# Designing a minibinder for a PemK/MazF family toxin

The site on this target, a type II toxin-antitoxin system PemK/MazF family toxin from Bacilli, posed a mixed chemical problem. Lysines and arginines surrounded exposed aromatic rings and an open strand edge, so a binder had to cover nonpolar surface while satisfying charges and backbone groups. All structures and binding changes described here were computed from predicted interfaces, and none was measured.

Target sequence: MSSNSQFIGELRTSRFKYFDVKTNKLAFKSRPVLIVGCEKEVGPCDFTVLPVSTISNPANIIPDFDIFISMQEFPTLNLSRDSYCRTSKVSTVHSKDVGTKKIATLKDIYPELYHEIQTKFNLFSNSLF

Starting binder, 63 residues: SSEEAYREAYQKYFDYFKENGFDDALIESAFAESGATTAEELRAWRASITIKPADDDDDDLFQ

Computed backbone of the complex, before any changes:
Amino acid sequence: MSSNSQFIGELRTSRFKYFDVKTNKLAFKSRPVLIVGCEKEVGPCDFTVLPVSTISNPANIIPDFDIFISMQEFPTLNLSRDSYCRTSKVSTVHSKDVGTKKIATLKDIYPELYHEIQTKFNLFSNSLF
Amino acid sequence: SSEEAYREAYQKYFDYFKENGFDDALIESAFAESGATTAEELRAWRASITIKPADDDDDDLFQ
Repeated sequence: MSSNSQFIGELRTSRFKYFDVKTNKLAFKSRPVLIVGCEKEVGPCDFTVLPVSTISNPANIIPDFDIFISMQEFPTLNLSRDSYCRTSKVSTVHSKDVGTKKIATLKDIYPELYHEIQTKFNLFSNSLF
Repeated sequence: SSEEAYREAYQKYFDYFKENGFDDALIESAFAESGATTAEELRAWRASITIKPADDDDDDLFQ
């Protein structure tokens, strides 16, 4: 029996589904997410997550909220590409759609990065309403 | 549609998900969600979806 809050601060892959207008089909995508919250302590629940993804079109970068994560600067995050933590793209995912293999415990190995992510998310959330 | 045909289709699609960055548990969850119990059903489900490459970051699809 494990507490869901122990996932907070971890990078894991998540299964992501969306409608792909290019193919007119449901699309399945896997990408890293940082887990920042859980709905409840025990049992299947929703996690609150921030995506970690590449941004190939620089016009889509949101400088106030996107945090660049260099593989060279953060090698033990085990990312395969230089990426951004997109703190304004917050979402929820069910725990069944979060991978069982941990990528890294980002909160523990890079606590300054984790706090920067938290700060940027808090700025984003304060800009709503 | 035999159990062997189902396993062959399952393994083929499983491997493709793996190539695209899905961990085993997520693939198993996707197959379970499909509700497919025969090779024919699994092929139909596979044809109804798109599996994005691991390096696809086209985030303007979410706008």

The binder began with three helices, continued through an extended loop along target residues 25 to 29, and ended in an acidic tail. Every replacement below refers to the binder.

## The extended loop and tail

The first candidate carried I49F/K52A. I49 had rested against target F28, while K52 had lain across target Y18, A27 and K29, formed a salt bridge with D20 and paired its backbone with F28. Computed binding went down sharply, and no reliable complex was predicted. Alanine can supply neither lysine's charge nor its long aliphatic stem, and phenylalanine may have crowded position 49, but the two effects could not be separated.

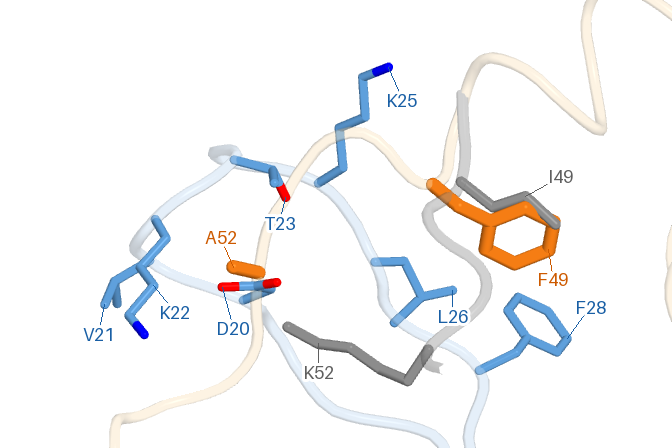
K52A/I49F overlaid on the earlier pose near target D20, L26 and F28, with old side chains gray, new ones orange and target residues blue. Dashes in these pictures mark polar contacts in a single prediction; only those that persist from model to model count as bonds in the text.

I49V/F62W altered the same contact with target F28, along with a tail residue that had only grazed target R31. This candidate scored above the starting design and became the best design so far. V49 touched both L26 and F28 of the target, and binder P53 gained a backbone hydrogen bond to target K29, while W62 found no steady partner. The smaller side chain may have let the loop settle against the strand, although neither replacement was tested alone.

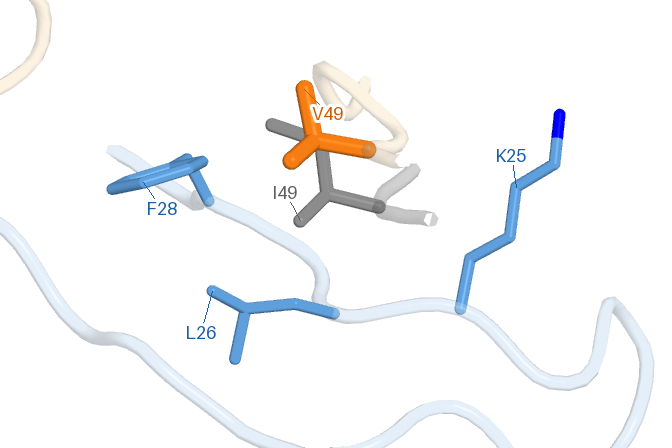
I49V beside target K25, L26 and F28.

## The second helix and the strand pairing

Next came A25N/S29N/T50V/D56E. A25 had touched target T100, S29 had brushed R15, T50 had covered A27 and paired its backbone with L26 and F28, and the backbone of D56 had bonded to K29. The set was expected to enhance affinity, and all four replacements were carried forward. N25 now hydrogen-bonded to the backbone of target V98 and T100, and N29 to that of K96. V50 kept the pairing and also reached target T23 and K25, while E56 retained the bond to K29. Asparagine's amide suits exposed backbone, making the new bonds a plausible source of the gain.

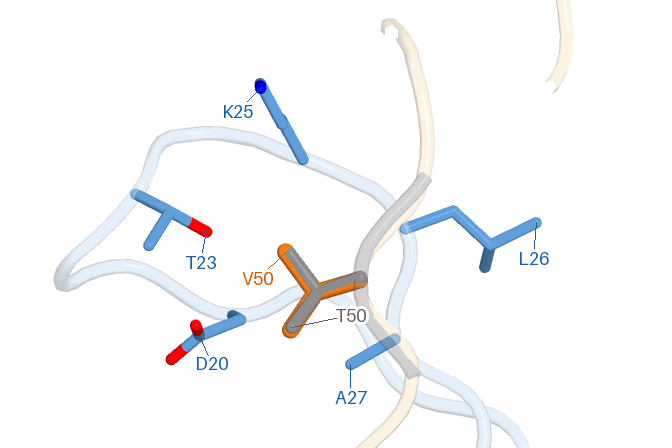
T50V among target T23, K25, L26 and A27.

L26V/D55N shortened a leucine that had spread over target T13 to R15 and D97 to G99, and neutralized an aspartate lying against target R81. Computed binding went up, making this the best design so far. V26 touched only R15, D97 and V98 of the target, and N55 barely reached T54 and R81. Elsewhere, binder I51 met target F28, and P53 recovered a bond to K29 lost in the previous step. The reduced local contacts did not explain the gain, though a smaller residue may have eased the seating of the binder.

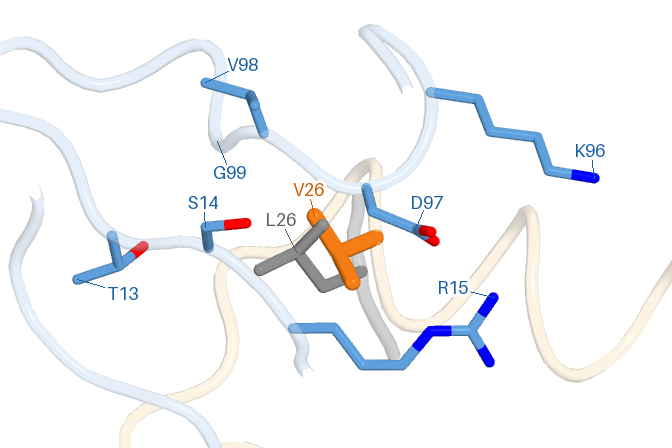
L26V between target T13 to R15 and K96 to G99.

V50T/W62F restored two starting residues. V50 had touched target T23, K25 and A27, and W62 had by now come to rest on K89. The candidate scored level with the best design so far and was not kept. T50 preserved the backbone pairing and the contact with target A27, while F62 lay against R31. Threonine and valine share a branched shape that favors strands, which may have mattered more than valine's extra contacts.

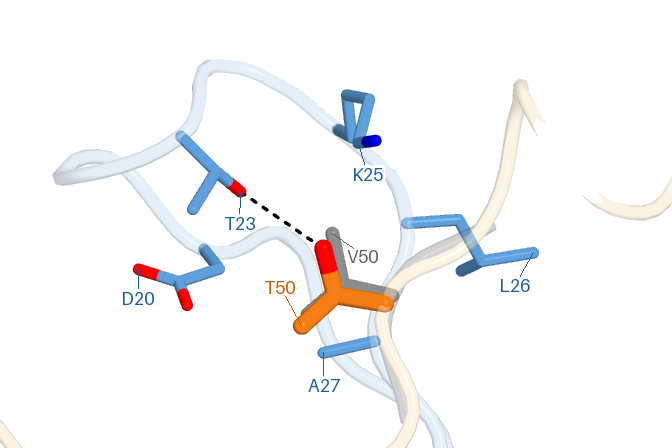
V50T beside target T23, K25, L26 and A27.

## The helices and the margins of the loop

A30Q/S48I enlarged two small residues: A30 had just reached target R15 and F28, and S48 had skimmed K25 and L26. The pair was expected to reduce affinity greatly, with no dependable binding arrangement. A residue that makes little contact may still have little room, and either larger side chain could have pushed the partners apart.

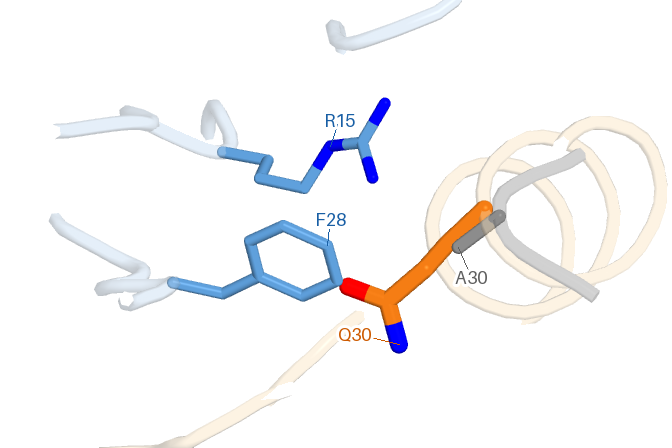
A30Q overlaid on the earlier pose near target R15 and F28.

In A47P/N55S, the alanine had made a backbone hydrogen bond to target K25, and the asparagine had lightly touched T54 and R81. This candidate scored far below the best design so far and could not be placed with confidence. Proline lacks an amide hydrogen and constrains the chain, so it may have distorted the end of the third helix. A contribution from S55 could not be excluded.

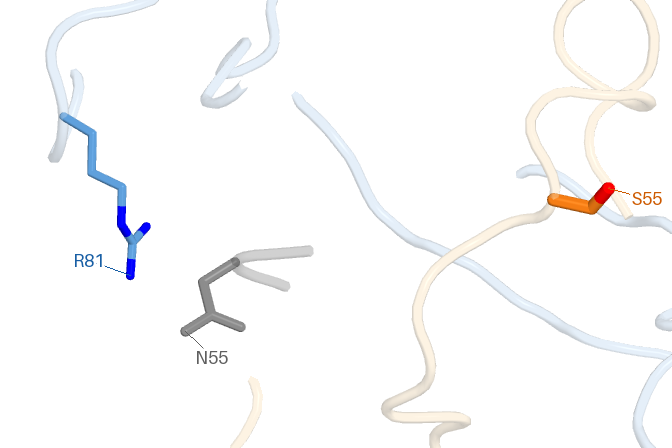
N55S overlaid on the earlier pose near target R81.

F17Q/D23K replaced a ring that had leaned on target F28 and an aspartate that had lain over G99, bonding to the backbone of T100 and K101. Computed binding fell steeply, leaving no credible complex. Glutamine would cover an aromatic ring less well, while lysine cannot accept hydrogen bonds from backbone amides and would bring positive charge near target K101. Either loss could have been responsible.

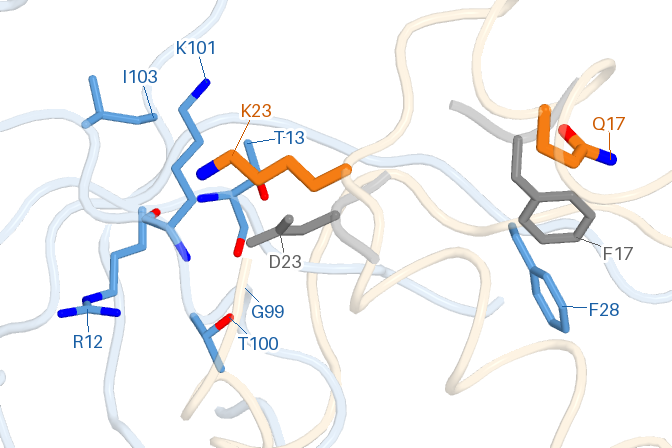
D23K/F17Q overlaid on the earlier pose near target F28, G99, T100 and K101.

## The patch around target F28 and the acidic tail

F22Y/D57E changed two well-connected residues. F22 had nestled among target R15, F28, K29 and S30, and D57 had fitted against T54 to S56, hydrogen-bonding to T54 and S56. The candidate scored below the best design so far. Y22 kept its neighbors and added hydrogen bonds to the backbone of target F28 and K29. E57 held only S56, and binder D59 lost its salt bridge to target R86, suggesting that the longer acid fitted the tail poorly.

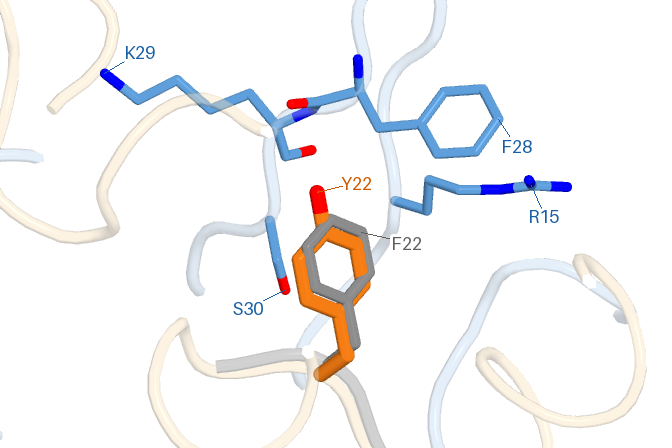
F22Y among target R15, F28, K29 and S30.

F22Y/A54T combined the same tyrosine with a change at an alanine whose backbone had bonded to target K29. Computed binding went down. Y22 again bonded to the target backbone, whereas T54 lost the bond to K29 and barely met target S30 and R81. That loss or the added hydroxyl at position 22 might have accounted for the decline.

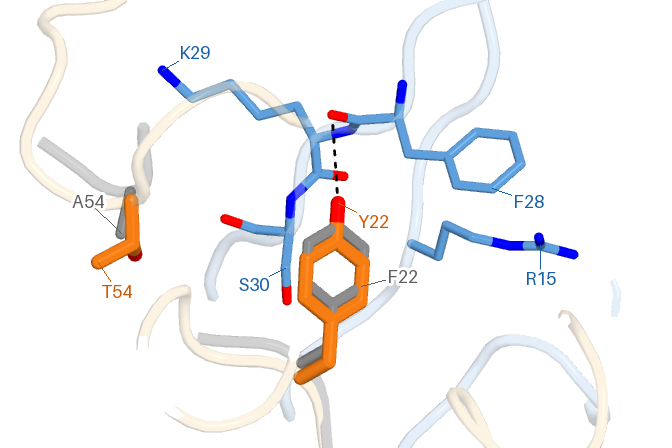
F22Y/A54T near target R15, F28, K29 and S30.

D23Q/V50F/N55D/D57S ranged across the interface. D23 had held the target backbone at T100 and K101, V50 had paired with the strand, N55 had grazed R81, and D57 had gripped T54 to S56. A large reduction in affinity was expected, and the binder's position became uncertain. Removing two well-placed carboxylates while adding a bulky ring at the strand offered several possible causes.

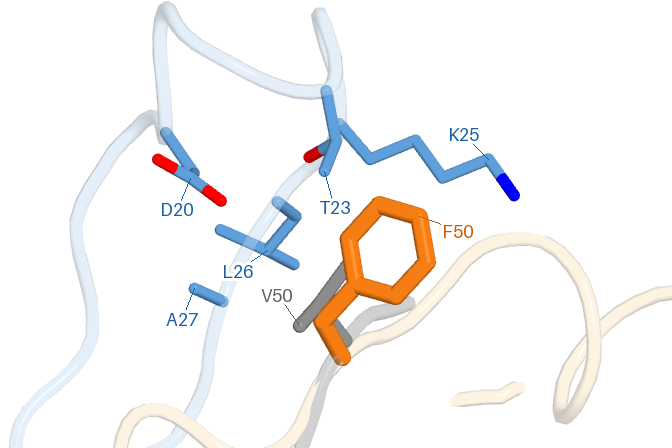
V50F overlaid on the earlier pose near target T23, K25 and A27.

In N20S/A47Q/V50Y/D59Y, N20 had brushed target S30, A47 had bonded to K25, V50 had covered T23, K25 and A27, and D59 had engaged N60 and R86. The candidate scored far below the best design so far, without a trustworthy complex. A ring at position 50 may again have been too large, although the loss of the D59 salt bridge and the other replacements confounded that reading.

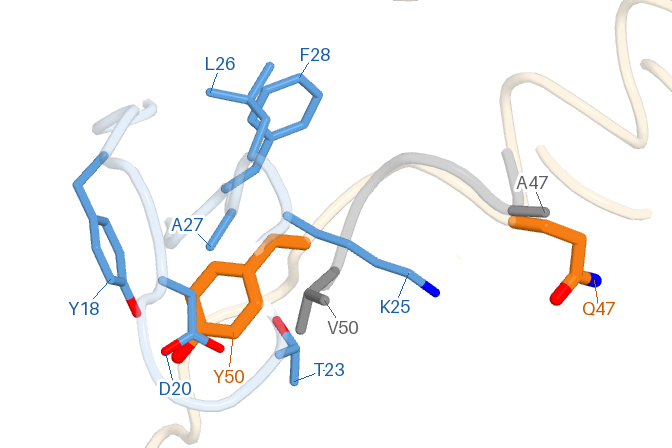
V50Y/A47Q overlaid on the earlier pose near target T23, K25, L26 and A27.

V50T/L61Y revisited the strand-pairing valine and changed a leucine that had rested on target Y18. Computed binding was essentially unchanged, and the candidate was set aside. T50 again preserved the pairing. Y61 made no lasting contact, and binder D59 lost its salt bridge to target R86, so these tail interactions appeared dispensable in this setting.

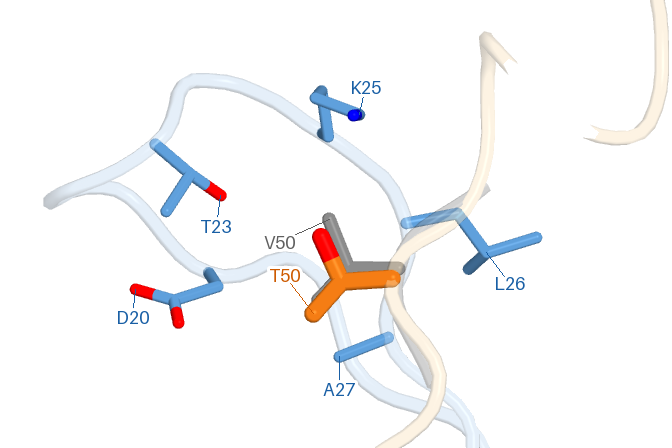
V50T alongside target T23 and K25 to A27.

F22Y/L61V altered the ring beside target R15 and F28 together with the leucine on target Y18. The pair was expected to reduce affinity. V61 still touched Y18, Y22 made the same extra backbone bonds, and binder D59 again lost target R86. Since every candidate with F22Y had declined, tyrosine was the likeliest cause, though it was never isolated. Its hydrogen bonds may not have repaid the cost of removing water from the hydroxyl.

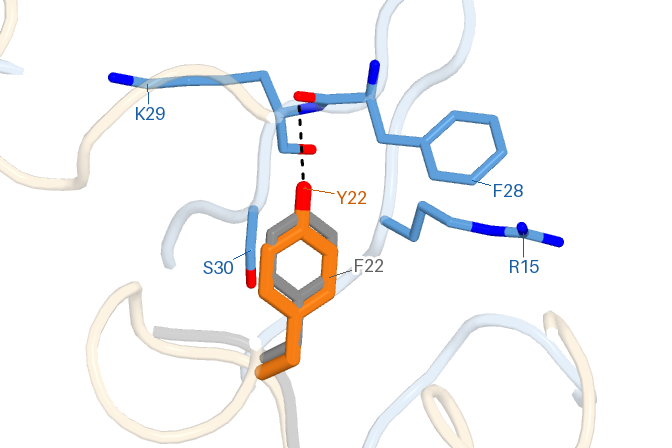
F22Y next to target R15 and F28 to S30.

## The flanks of the central strand

A30S/A54R replaced the alanine near target R15 and F28 and the one whose backbone had bonded to K29. The candidate scored about the same as the best design so far, which was retained. S30 hydrogen-bonded to target R15, and R54 preserved the backbone bond. Serine was apparently small enough to fit, while position 54 seemed to act mainly through its main chain.

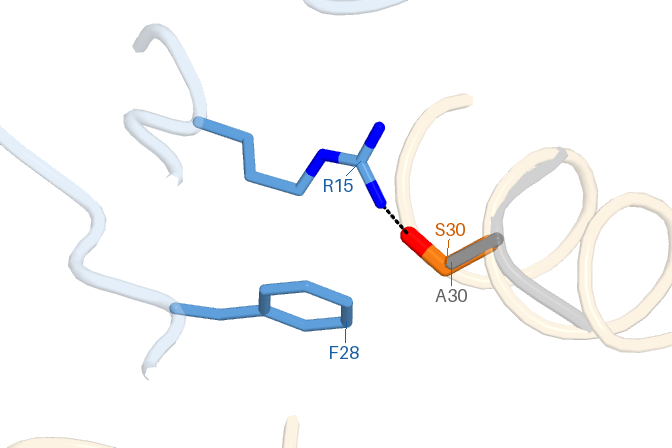
A30S beside target R15 and F28.

N29D/V49I/N55D/W62F changed an amide bonded to the backbone of target K96 and three residues that had touched L26, R81 and K89, respectively. Computed binding held steady, and the set was not adopted. D29 barely reached target K96, I49 touched L26 and F28, D55 made a backbone bond to R81, and F62 grazed R86. Three of these replacements reversed parts of earlier gains, so those choices were either inessential here or offset by other effects.

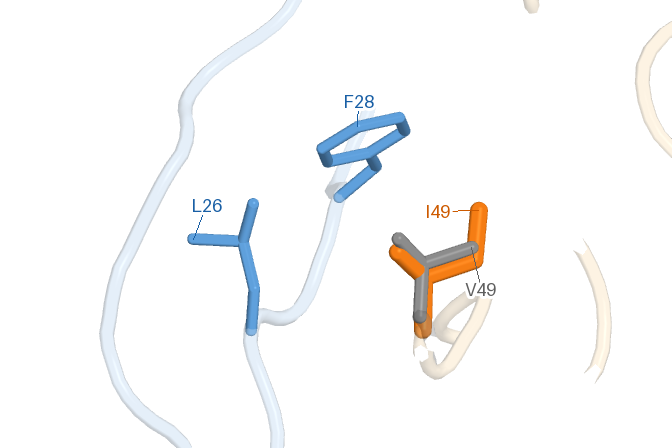
V49I beside target L26 and F28.

In F22L/N25E/P53A/E56R, F22 had sat among target R15 and F28 to S30, N25 had bonded to V98 and T100, and the backbones of P53 and E56 had bonded to K29. Computed binding dropped heavily, and no convincing arrangement emerged. The lost ring, the lost amide donor, a more flexible loop and a positive charge facing a basic surface could each have contributed.

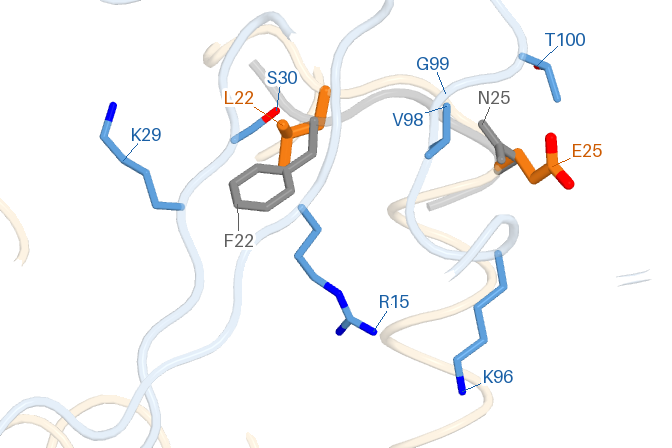
F22L/N25E overlaid on the earlier pose near target R15, K29, V98 and T100.

## What the target favored

The best design overall carried A25N/L26V/S29N/I49V/T50V/D55N/D56E/F62W. It scored far above the starting design, and its interface was predicted with confidence.

Final binder: SSEEAYREAYQKYFDYFKENGFDDNVIENAFAESGATTAEELRAWRASVVIKPANEDDDDLWQ

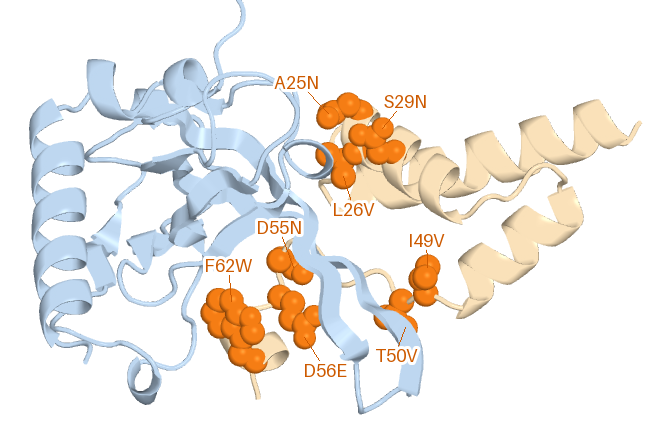
The final complex, with the target pale blue, the binder pale orange and side chains that differ from the start shown as orange spheres.

The predictions favored a nonpolar cluster around target F28, formed by binder F17, F22, W45 and I51, with phenylalanine apparently preferable to tyrosine at 22. Beside it, binder positions 50 and 52 paired with the target strand. Valine or threonine suited 50, valine or isoleucine suited 49, and lysine at 52 supplied both a long stem and a salt bridge to target D20.

On one flank, the favored design used binder D23 and N25 to bond to the target backbone between V98 and K101, with a compact valine at 26, alanine or serine at 30, and E33 paired with target R15 and K96. On the other, binder D57 fitted target T54 to S56, and D58 paired with target R31. Binder positions 29, 55, 61 and 62 appeared more tolerant.

The predictions argued against rings at binder positions 49 and 50, bulk at 30 or 48, proline at 47, and loss of the side chains at 17, 22, 23, 52 or 57. Each warning came from combined replacements, so none was established for a single position.